Biochemist: This site mixes greasy leucines and aromatic rings with charged side chains and a loop's polar backbone. How does a nanobody cover the first kind without stranding the second? The target is a bacterial polymerase nucleotidyl transferase domain-containing protein.

Its sequence is: MNIKTVKEYEYYRKNWRDYSNRLKSEVLKVLPDAEVYVFGSVVRGNTHPTSDIDVLIVSREFKNIKKRIETHAQLRLLFLDIPFEFHLITPEKLPFYKKMAKGAIVRV

The starting nanobody, numbered sequentially and not by an antibody scheme, is: EVQLVESGGGLVQAGGSLRLSCAASGSIRDIGLMGWYRQAPGKQRVVVASITSGGSTAYSNSVKGRFTISRDNAKNTVYLQMNSLKPEDTAVYYCWLRDKGFRTYWGQGTQVTVSS

This is the structural model for those sequences.
């Protein structure tokens, strides 16, 4: 891992709110019912230099596995330069993620 | 202040090739991600290719192997080489870029029509 790559990851982690807001804007264009959350180490403020930004995207449309796969691929293309880790779930799974996050989860 | 000028669209027969160009001008200092969207009539706009400032690329499955994205950082220009064109590629193609201040800029779009 070169020094520039580590510095770029550190910058994205420190500015995760700005990146997450832009992600939410793009998601809502195709999924008006969606909710977006960030969870894990970036919310706690205790990150490793190579940690990703864990993002939870909640929509009823993700019952359709084809829609979920297509959405994931499009988001990766839109944010190729940002270290997001996308979790695309239906609303029924949200309580599980909130429990596992142990309070380190923020709605965007 | 920032203008994106697209060129290279047009009418082409299936199996043919086109090369799209998009030059950015104006007060642009730090370009990050550049890419191409397309939108066919009555369909959602989709990203078909992206390229980072470091030269890493990604493609949608529908164009992988047929399209090549490249950029010339000195000219602030992004290109899309489109080979083995299909009627399904008929769309308005938009270039876009995102600067490191998180501003997104969009071109006016260029029509690509692939006849069977």
């Amino acid at each position: 891992m070169n020094i520039k790559t580590v510095k770029e990851y550190e910058y994205y982690r420190k500015n995760w709110r700005d990146y997450s807001n832009r992600l939410k804007s793009e998601v809502l264009k195709v999924l008006p019912d969606a909710e977006v959350y960030v969870f894990g180490s970036v919310v706690r403020g205790n990150t490793h230099p190579t940690s990703d930004i864990d993002v939870l995207i909640v929509s009823r449309e993700f019952k359709n596995i084809k829609k979920r796969i297509e959405t994931h691929a499009q988001l990766r293309l839109l944010f190729l330069d940002i270290p997001f880790e996308f979790h695309l779930i239906t609303p029924e799974k949200l309580p599980f993620y909130k429990k596992m996050a142990k309070g380190a989860i923020v709605r965007v | 202040e920032v203008q994106l000028v697209e060129s290279g669209g047009g009418l082409v027969q299936a199996g043919g090739s086109l090369r799209l160009s998009c030059a950015a001008s104006g007060s642009i200092r730090d370009i990050g991600l550049m890419g191409w969207y397309r939108q066919a009539p009555g369909k959602q706009r989709v990203v078909v290719a992206s390229i980072t400032s470091g030269g890493s690329t990604a493609y949608s499955n529908s164009v992988k192997g047929r399209f090549t994205i490249s950029r010339d950082n000195a000219k602030n220009t992004v290109y899309l080489q489109m080979n083995s064109l299909k009627p399904e590629d008929t769309a308005v193609y938009y270039c876009w870029l995102r600067d490191k201040g998180f501003r997104t800029y969009w071109g006016q779009g260029t029509q690509v029509t692939v006849s069977s």

Structural biologist: Every structure and outcome here is a computed prediction, not an assay result. Initially, the nanobody's framework and CDRs gather around target residues Leu77 to Asp81, while its Phe102 reaches the target's Tyr19 and Arg22.

Biochemist: Take Ala58 to Gly with Arg98 to Ser in the nanobody. What do the original residues touch?

Structural biologist: Ala58, in CDR2, rests on target Leu80. Arg98, in CDR3, forms a salt bridge with target Asp81 and hydrogen-bonds to the Leu78 backbone. The variant is expected to be a much weaker binder, and has no reliable pose. Serine lacks arginine's reach and charge, and glycine gives up a methyl, so either could contribute.

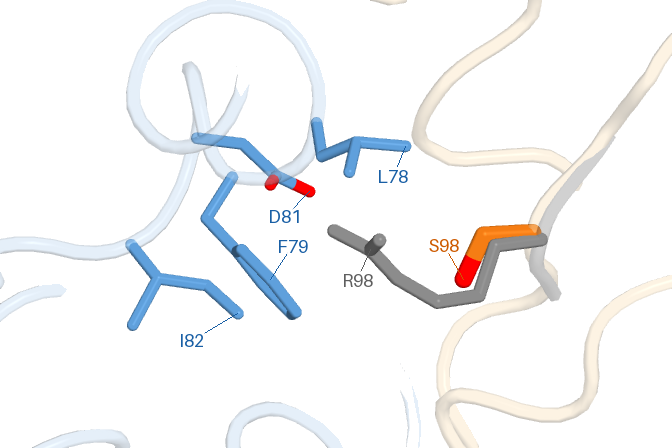
Arg98 to Ser, overlaid on the earlier pose near target Leu78 and Asp81, with the old side chain gray, the new one orange and target residues blue. Throughout, dashed lines are the polar contacts of just the one model drawn; the text counts only contacts that most of the models share.

Biochemist: What about Ser50 to Leu with Arg98 to Met?

Structural biologist: Ser50, in CDR2, hydrogen-bonds to the target's Leu77 backbone and touches Leu80; Arg98 holds Leu78 and Asp81. Again, a far weaker binder is expected. No dependable pose emerges, but both replacements are nonpolar and presumably leave polar partners unsatisfied.

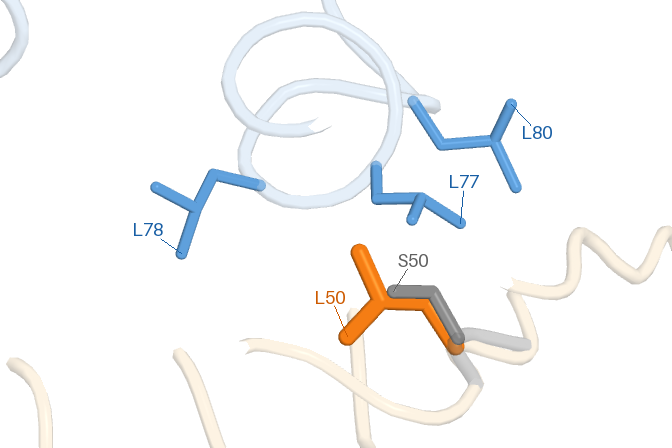
Ser50 to Leu, overlaid on the earlier pose near target Leu77, Leu78 and Leu80.

Biochemist: And Ser56 to Arg alone?

Structural biologist: This CDR2 serine only grazes target Leu80. With arginine, the nanobody is expected to be a stronger binder, and it becomes the baseline. Arg56 hydrogen-bonds to the Leu80 backbone, probably because its long side chain brings a donor within reach.

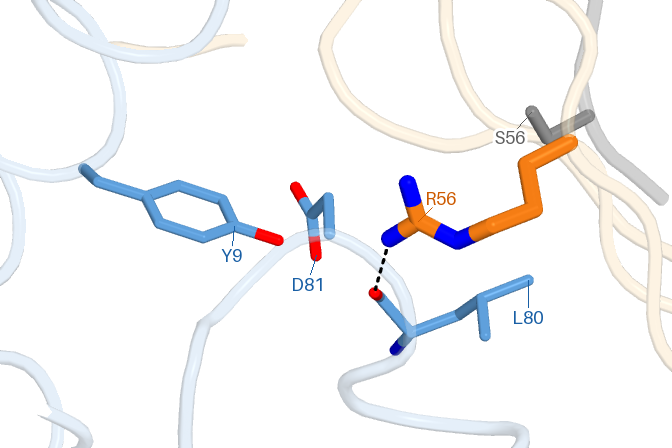
Ser56 to Arg beside target Tyr9, Leu80 and Asp81.

Biochemist: How about Ser50 to Thr with Ser53 to Tyr, both in CDR2?

Structural biologist: Ser50 sits against target Leu77 and bonds to its backbone; Ser53 skims target Glu8. The pair is expected to give a stronger binder and is carried forward. Thr50 keeps the hydrogen bond, and Tyr53 brushes target Lys4. Nanobody Ala58 gains contact with Leu77 and Phe102 with Phe79, while the backbone hydrogen bonds from nanobody Val47 to Gln74 and Phe102 to Arg22 disappear. The interface may settle differently, but neither substitution can be credited alone.

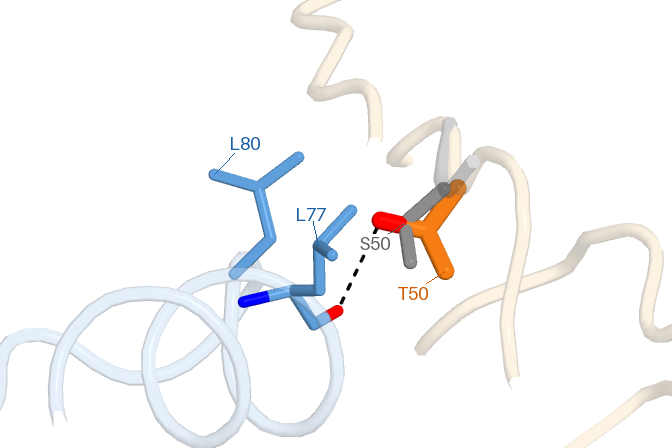
Ser50 to Thr beside target Leu77 and Leu80.

Biochemist: In CDR3, what happens with Asp99 to Thr and Phe102 to Trp?

Structural biologist: Asp99 has no consistent target contact, while Phe102 lies among target Tyr19, Arg22, Phe79 and Ile82. A stronger binder is expected, so both join the baseline. Trp102 keeps those neighbors, and Thr99 stays unengaged. Nanobody Arg56 gains a hydrogen bond to target Tyr9, and Lys100 now meets Tyr12. The larger ring may fill its niche better, though removing the aspartate could also matter.

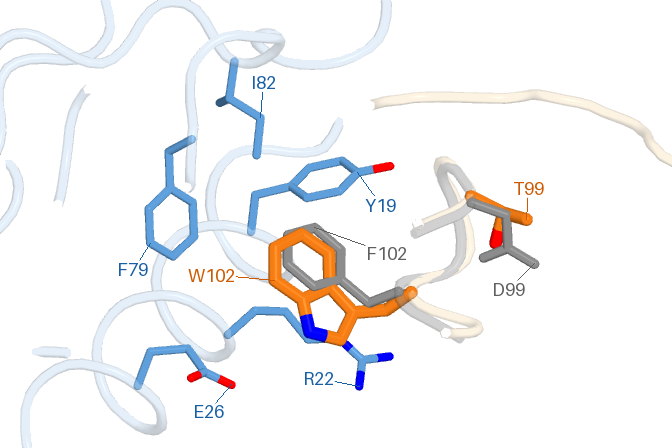
Phe102 to Trp and Asp99 to Thr, with target Tyr19, Arg22, Phe79 and Ile82.

Biochemist: Consider Tyr59 to Thr with Arg98 to Leu.

Structural biologist: Tyr59, in CDR2, hardly contacts target Leu77; Arg98 still engages Leu78 and Asp81. This is expected to be a much weaker binder, without a trustworthy pose. Serine, methionine and leucine at 98 all accompany large losses. Each has a companion substitution, but losing arginine's charge and hydrogen bonding is the likeliest shared cause.

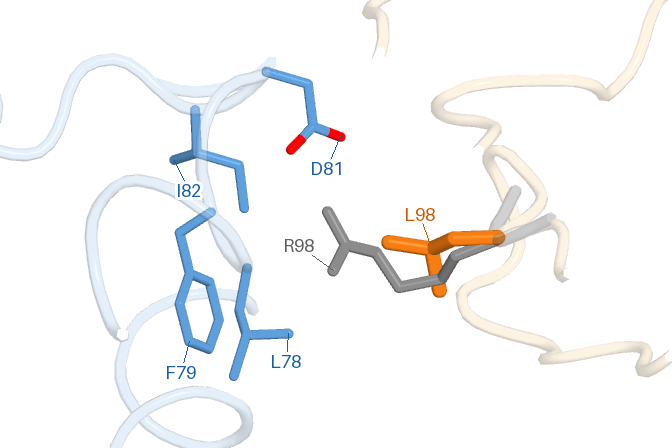
Arg98 to Leu, overlaid on the earlier pose near target Leu78, Phe79, Asp81 and Ile82.

Biochemist: And Thr50 to Ser with Ala58 to Ser?

Structural biologist: Thr50 touches target Leu77 and bonds to its backbone, and Ala58 nestles against Leu77 and Leu80. The expectation is a far weaker binder. Ser50 preserves its contacts, but Ser58 loses Leu77, and nanobody Arg56 loses its bond to Tyr9. I suspect a hydroxyl is poorly suited to the space between those leucines.

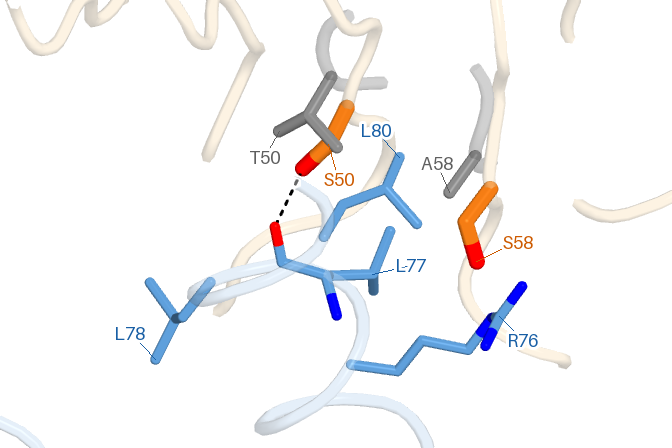
Ala58 to Ser and Thr50 to Ser beside target Arg76, Leu77, Leu78 and Leu80.

Biochemist: What of Lys100 to Met with Thr104 to Gln, in CDR3?

Structural biologist: Lys100 lies along target Tyr11 and Tyr12, with a backbone hydrogen bond to Tyr19. Thr104 makes no lasting contact. This variant is expected to be a stronger binder and becomes the baseline. Met100 retains those interactions and adds packing against target Glu8; Gln104 stays clear. Methionine plausibly covers the rings without burying a charge, although its effect isn't isolated.

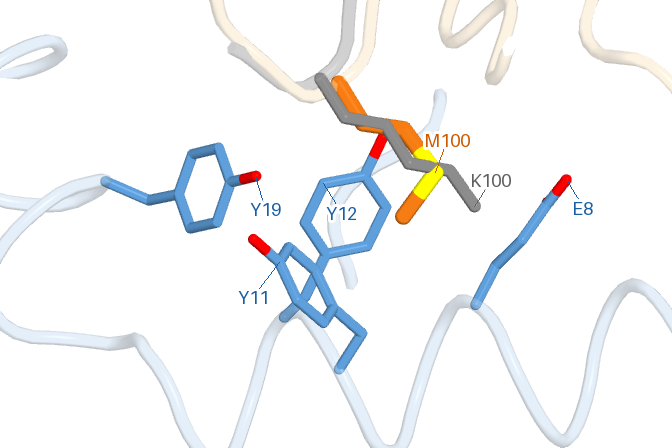
Lys100 to Met among target Glu8, Tyr11, Tyr12 and Tyr19.

Biochemist: Suppose we take Met100 to Ile and Trp102 to Tyr.

Structural biologist: Met100 covers target Glu8, Tyr11 and Tyr12, and Trp102 spans Tyr19, Arg22, Phe79 and Ile82. Together the substitutions are expected to make a weaker binder. Ile100 keeps the same partners, but Tyr102 no longer reaches Ile82. The smaller ring may underfill the niche, or branched isoleucine may fit less comfortably.

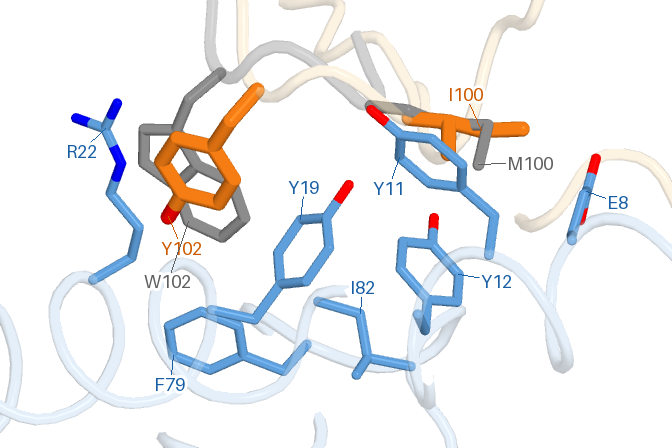
Met100 to Ile and Trp102 to Tyr, with target Tyr11, Tyr12, Tyr19, Arg22, Phe79 and Ile82.

Biochemist: In CDR2, how do Tyr53 to Leu and Thr57 to Ser fare?

Structural biologist: Tyr53 leans on target Lys4, and Thr57 grazes Arg76 and Leu80. The variant is expected to be a comparable binder, so the baseline stays. Leu53 only brushes Lys4 and Glu8, and Ser57 only Leu80. These light contacts seem to contribute little.

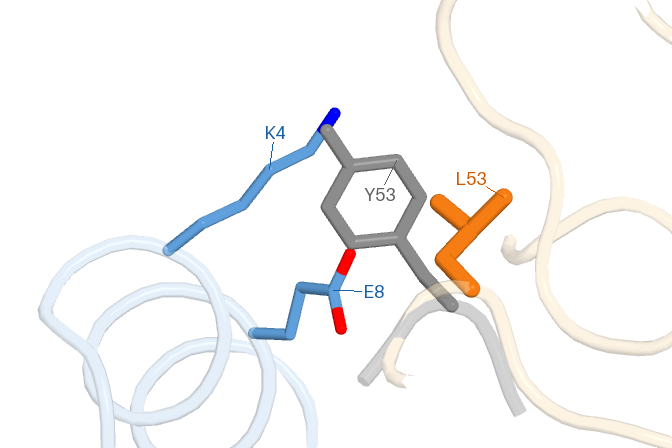
Tyr53 to Leu near target Lys4 and Glu8.

Biochemist: What if Tyr53 to Leu comes with Leu33 to Tyr?

Structural biologist: Leu33, in CDR1, fits against target Leu78, Leu80 and Asp81, while Tyr53 touches Lys4. A much weaker binder is expected. Tyr33 keeps those partners and even adds hydrogen bonds to the Leu77 and Leu80 backbone, and Leu53 touches Lys4, but nanobody Ala58 loses Leu80. Since Leu53 is tolerated in the previous variant, the bulkier Tyr33 probably crowds the central packing.

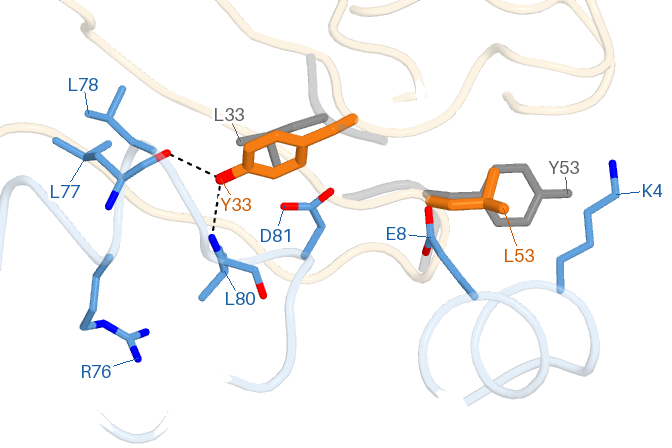
Leu33 to Tyr and Tyr53 to Leu, with target Lys4, Leu77, Leu78, Leu80 and Asp81.

Biochemist: And Tyr53 to Asn with Met100 to Trp?

Structural biologist: Tyr53 contacts target Lys4, and Met100 contacts Glu8, Tyr11 and Tyr12. This one is expected to be a weaker binder. Asn53 hydrogen-bonds to Glu8, but Trp100 loses Tyr12, and nanobody Arg56 loses its bond to Tyr9. The rigid indole may not follow this surface as methionine does.

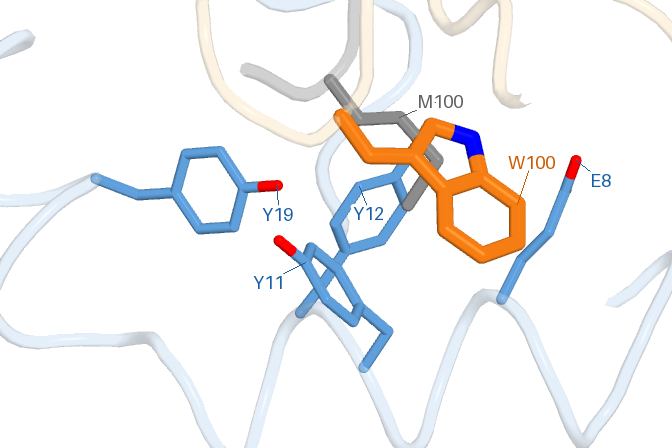
Met100 to Trp among target Glu8, Tyr11, Tyr12 and Tyr19.

Biochemist: How about Ile51 to Val with Tyr53 to Phe?

Structural biologist: Ile51, in CDR2, scarcely meets target Leu80, and Tyr53 rests on Lys4. Neither a stronger nor a weaker binder is expected, and the baseline holds. Val51 has no persistent contact, while Phe53 touches target Asn2 and Lys4. The tyrosine hydroxyl appears dispensable.

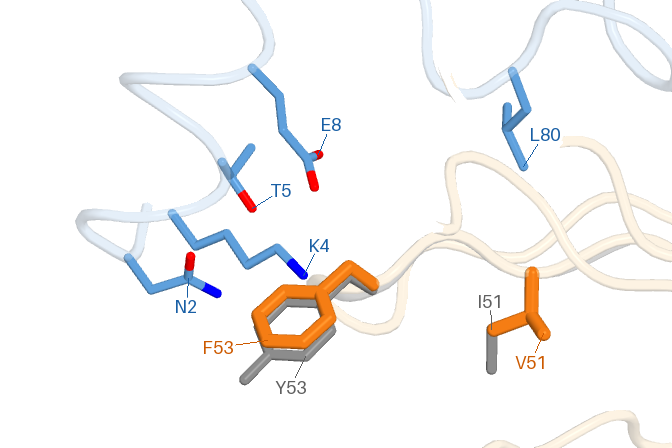
Tyr53 to Phe and Ile51 to Val, with target Asn2, Lys4, Glu8 and Leu80.

Biochemist: Then Tyr53 to Leu with Met100 to Tyr?

Structural biologist: The old residues again touch target Lys4 and the Glu8, Tyr11 and Tyr12 patch, respectively. The result is expected to be a weaker binder. Leu53 just skims Glu8, while Tyr100 keeps methionine's contacts and adds a hydrogen bond to Glu8, so the contacts don't explain the loss. With Leu53 tolerated before, position 100 is the likelier cause, perhaps because it prefers a flexible chain.

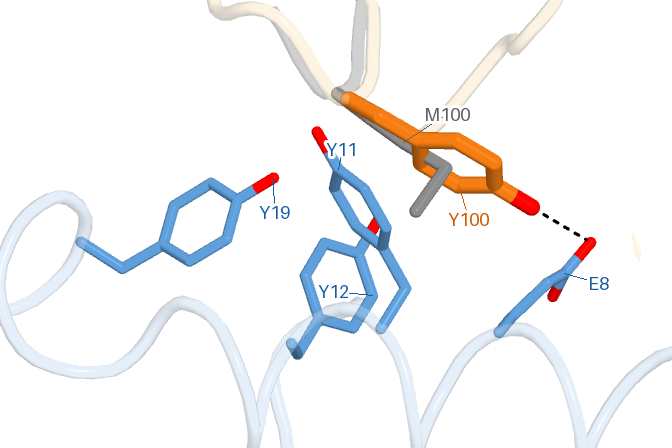
Met100 to Tyr among target Glu8, Tyr11, Tyr12 and Tyr19.

Biochemist: What about Tyr53 to His with Gly54 to Pro?

Structural biologist: Tyr53 lies on target Lys4, and neighboring Gly54 lightly touches Asn2 and Thr5. We expect a binder of similar strength, leaving the baseline unchanged. His53 and Pro54 reproduce those contacts, suggesting that this edge of CDR2 accepts even a stiffer backbone.

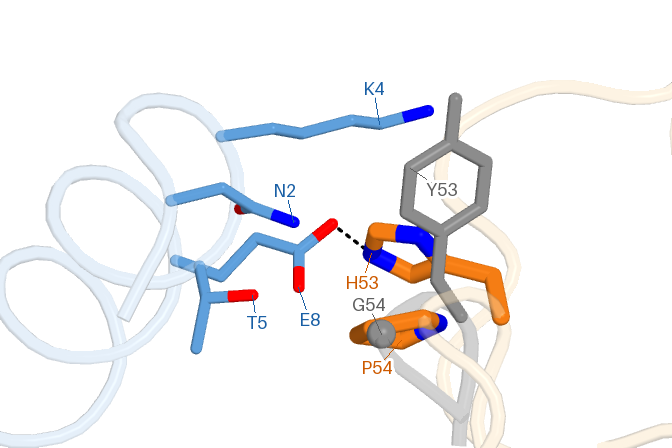
Tyr53 to His and Gly54 to Pro near target Asn2, Lys4, Thr5 and Glu8.

Biochemist: And Thr50 to Ser with Tyr53 to Arg?

Structural biologist: Thr50 contacts target Leu77 and its backbone; Tyr53 contacts Lys4. This is expected to be about as strong a binder as the baseline, which stays. Ser50 keeps the Leu77 interactions. Arg53 forms a salt bridge with Glu8 but approaches the positive Lys4, and those effects may cancel. Tolerance of Ser50 here also points toward Ala58 to Ser as the cause of the earlier large loss.

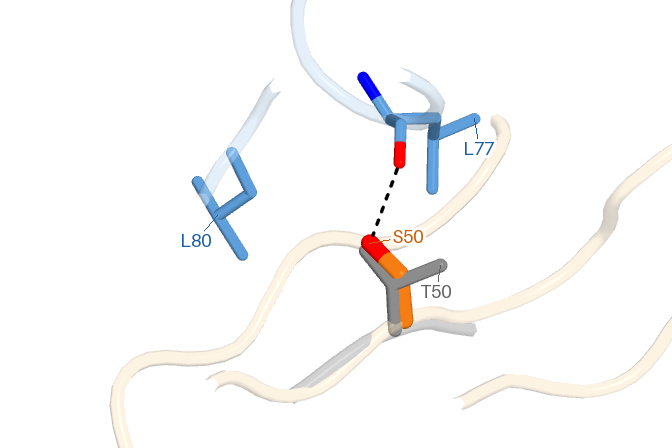
Thr50 to Ser beside target Leu77 and Leu80.

Biochemist: Which design comes out best overall?

Structural biologist: The one combining Ser50 to Thr, Ser53 to Tyr, Ser56 to Arg, Asp99 to Thr, Lys100 to Met, Phe102 to Trp and Thr104 to Gln. It is expected to be a much stronger binder than the start, and its interface is predicted with confidence.

Its sequence is: EVQLVESGGGLVQAGGSLRLSCAASGSIRDIGLMGWYRQAPGKQRVVVATITYGGRTAYSNSVKGRFTISRDNAKNTVYLQMNSLKPEDTAVYYCWLRTMGWRQYWGQGTQVTVSS

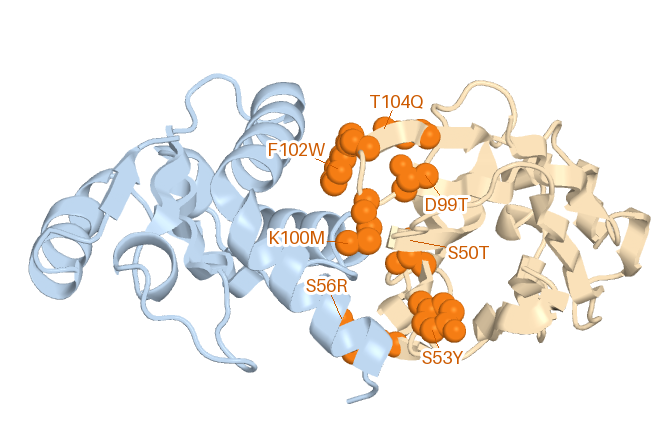
The whole final complex, with the target pale blue, the nanobody pale orange and side chains that differ from the start as orange spheres.

Biochemist: So what does this target want from a binder?

Structural biologist: The predictions favor arginines at nanobody positions 98 and 56, the former pairing with target Asp81 and the Leu78 backbone, the latter with Tyr9 and the Leu80 backbone. Around the target's leucines, they favor nonpolar Leu33, Val47 and Ala58, with Thr52 alongside and a small hydroxyl residue at 50 for the Leu77 backbone. CDR3 does best with flexible, uncharged methionine at 100 against target Tyr11 and Tyr12, and tryptophan at 102 reaching Ile82. Position 53 is permissive.

Though inferred from paired substitutions, the things to avoid are losing Arg98, a bulky ring at 33, a hydroxyl at 58, and rings at 100. An added hydrogen bond doesn't guarantee stronger predicted binding, especially when nearby packing suffers.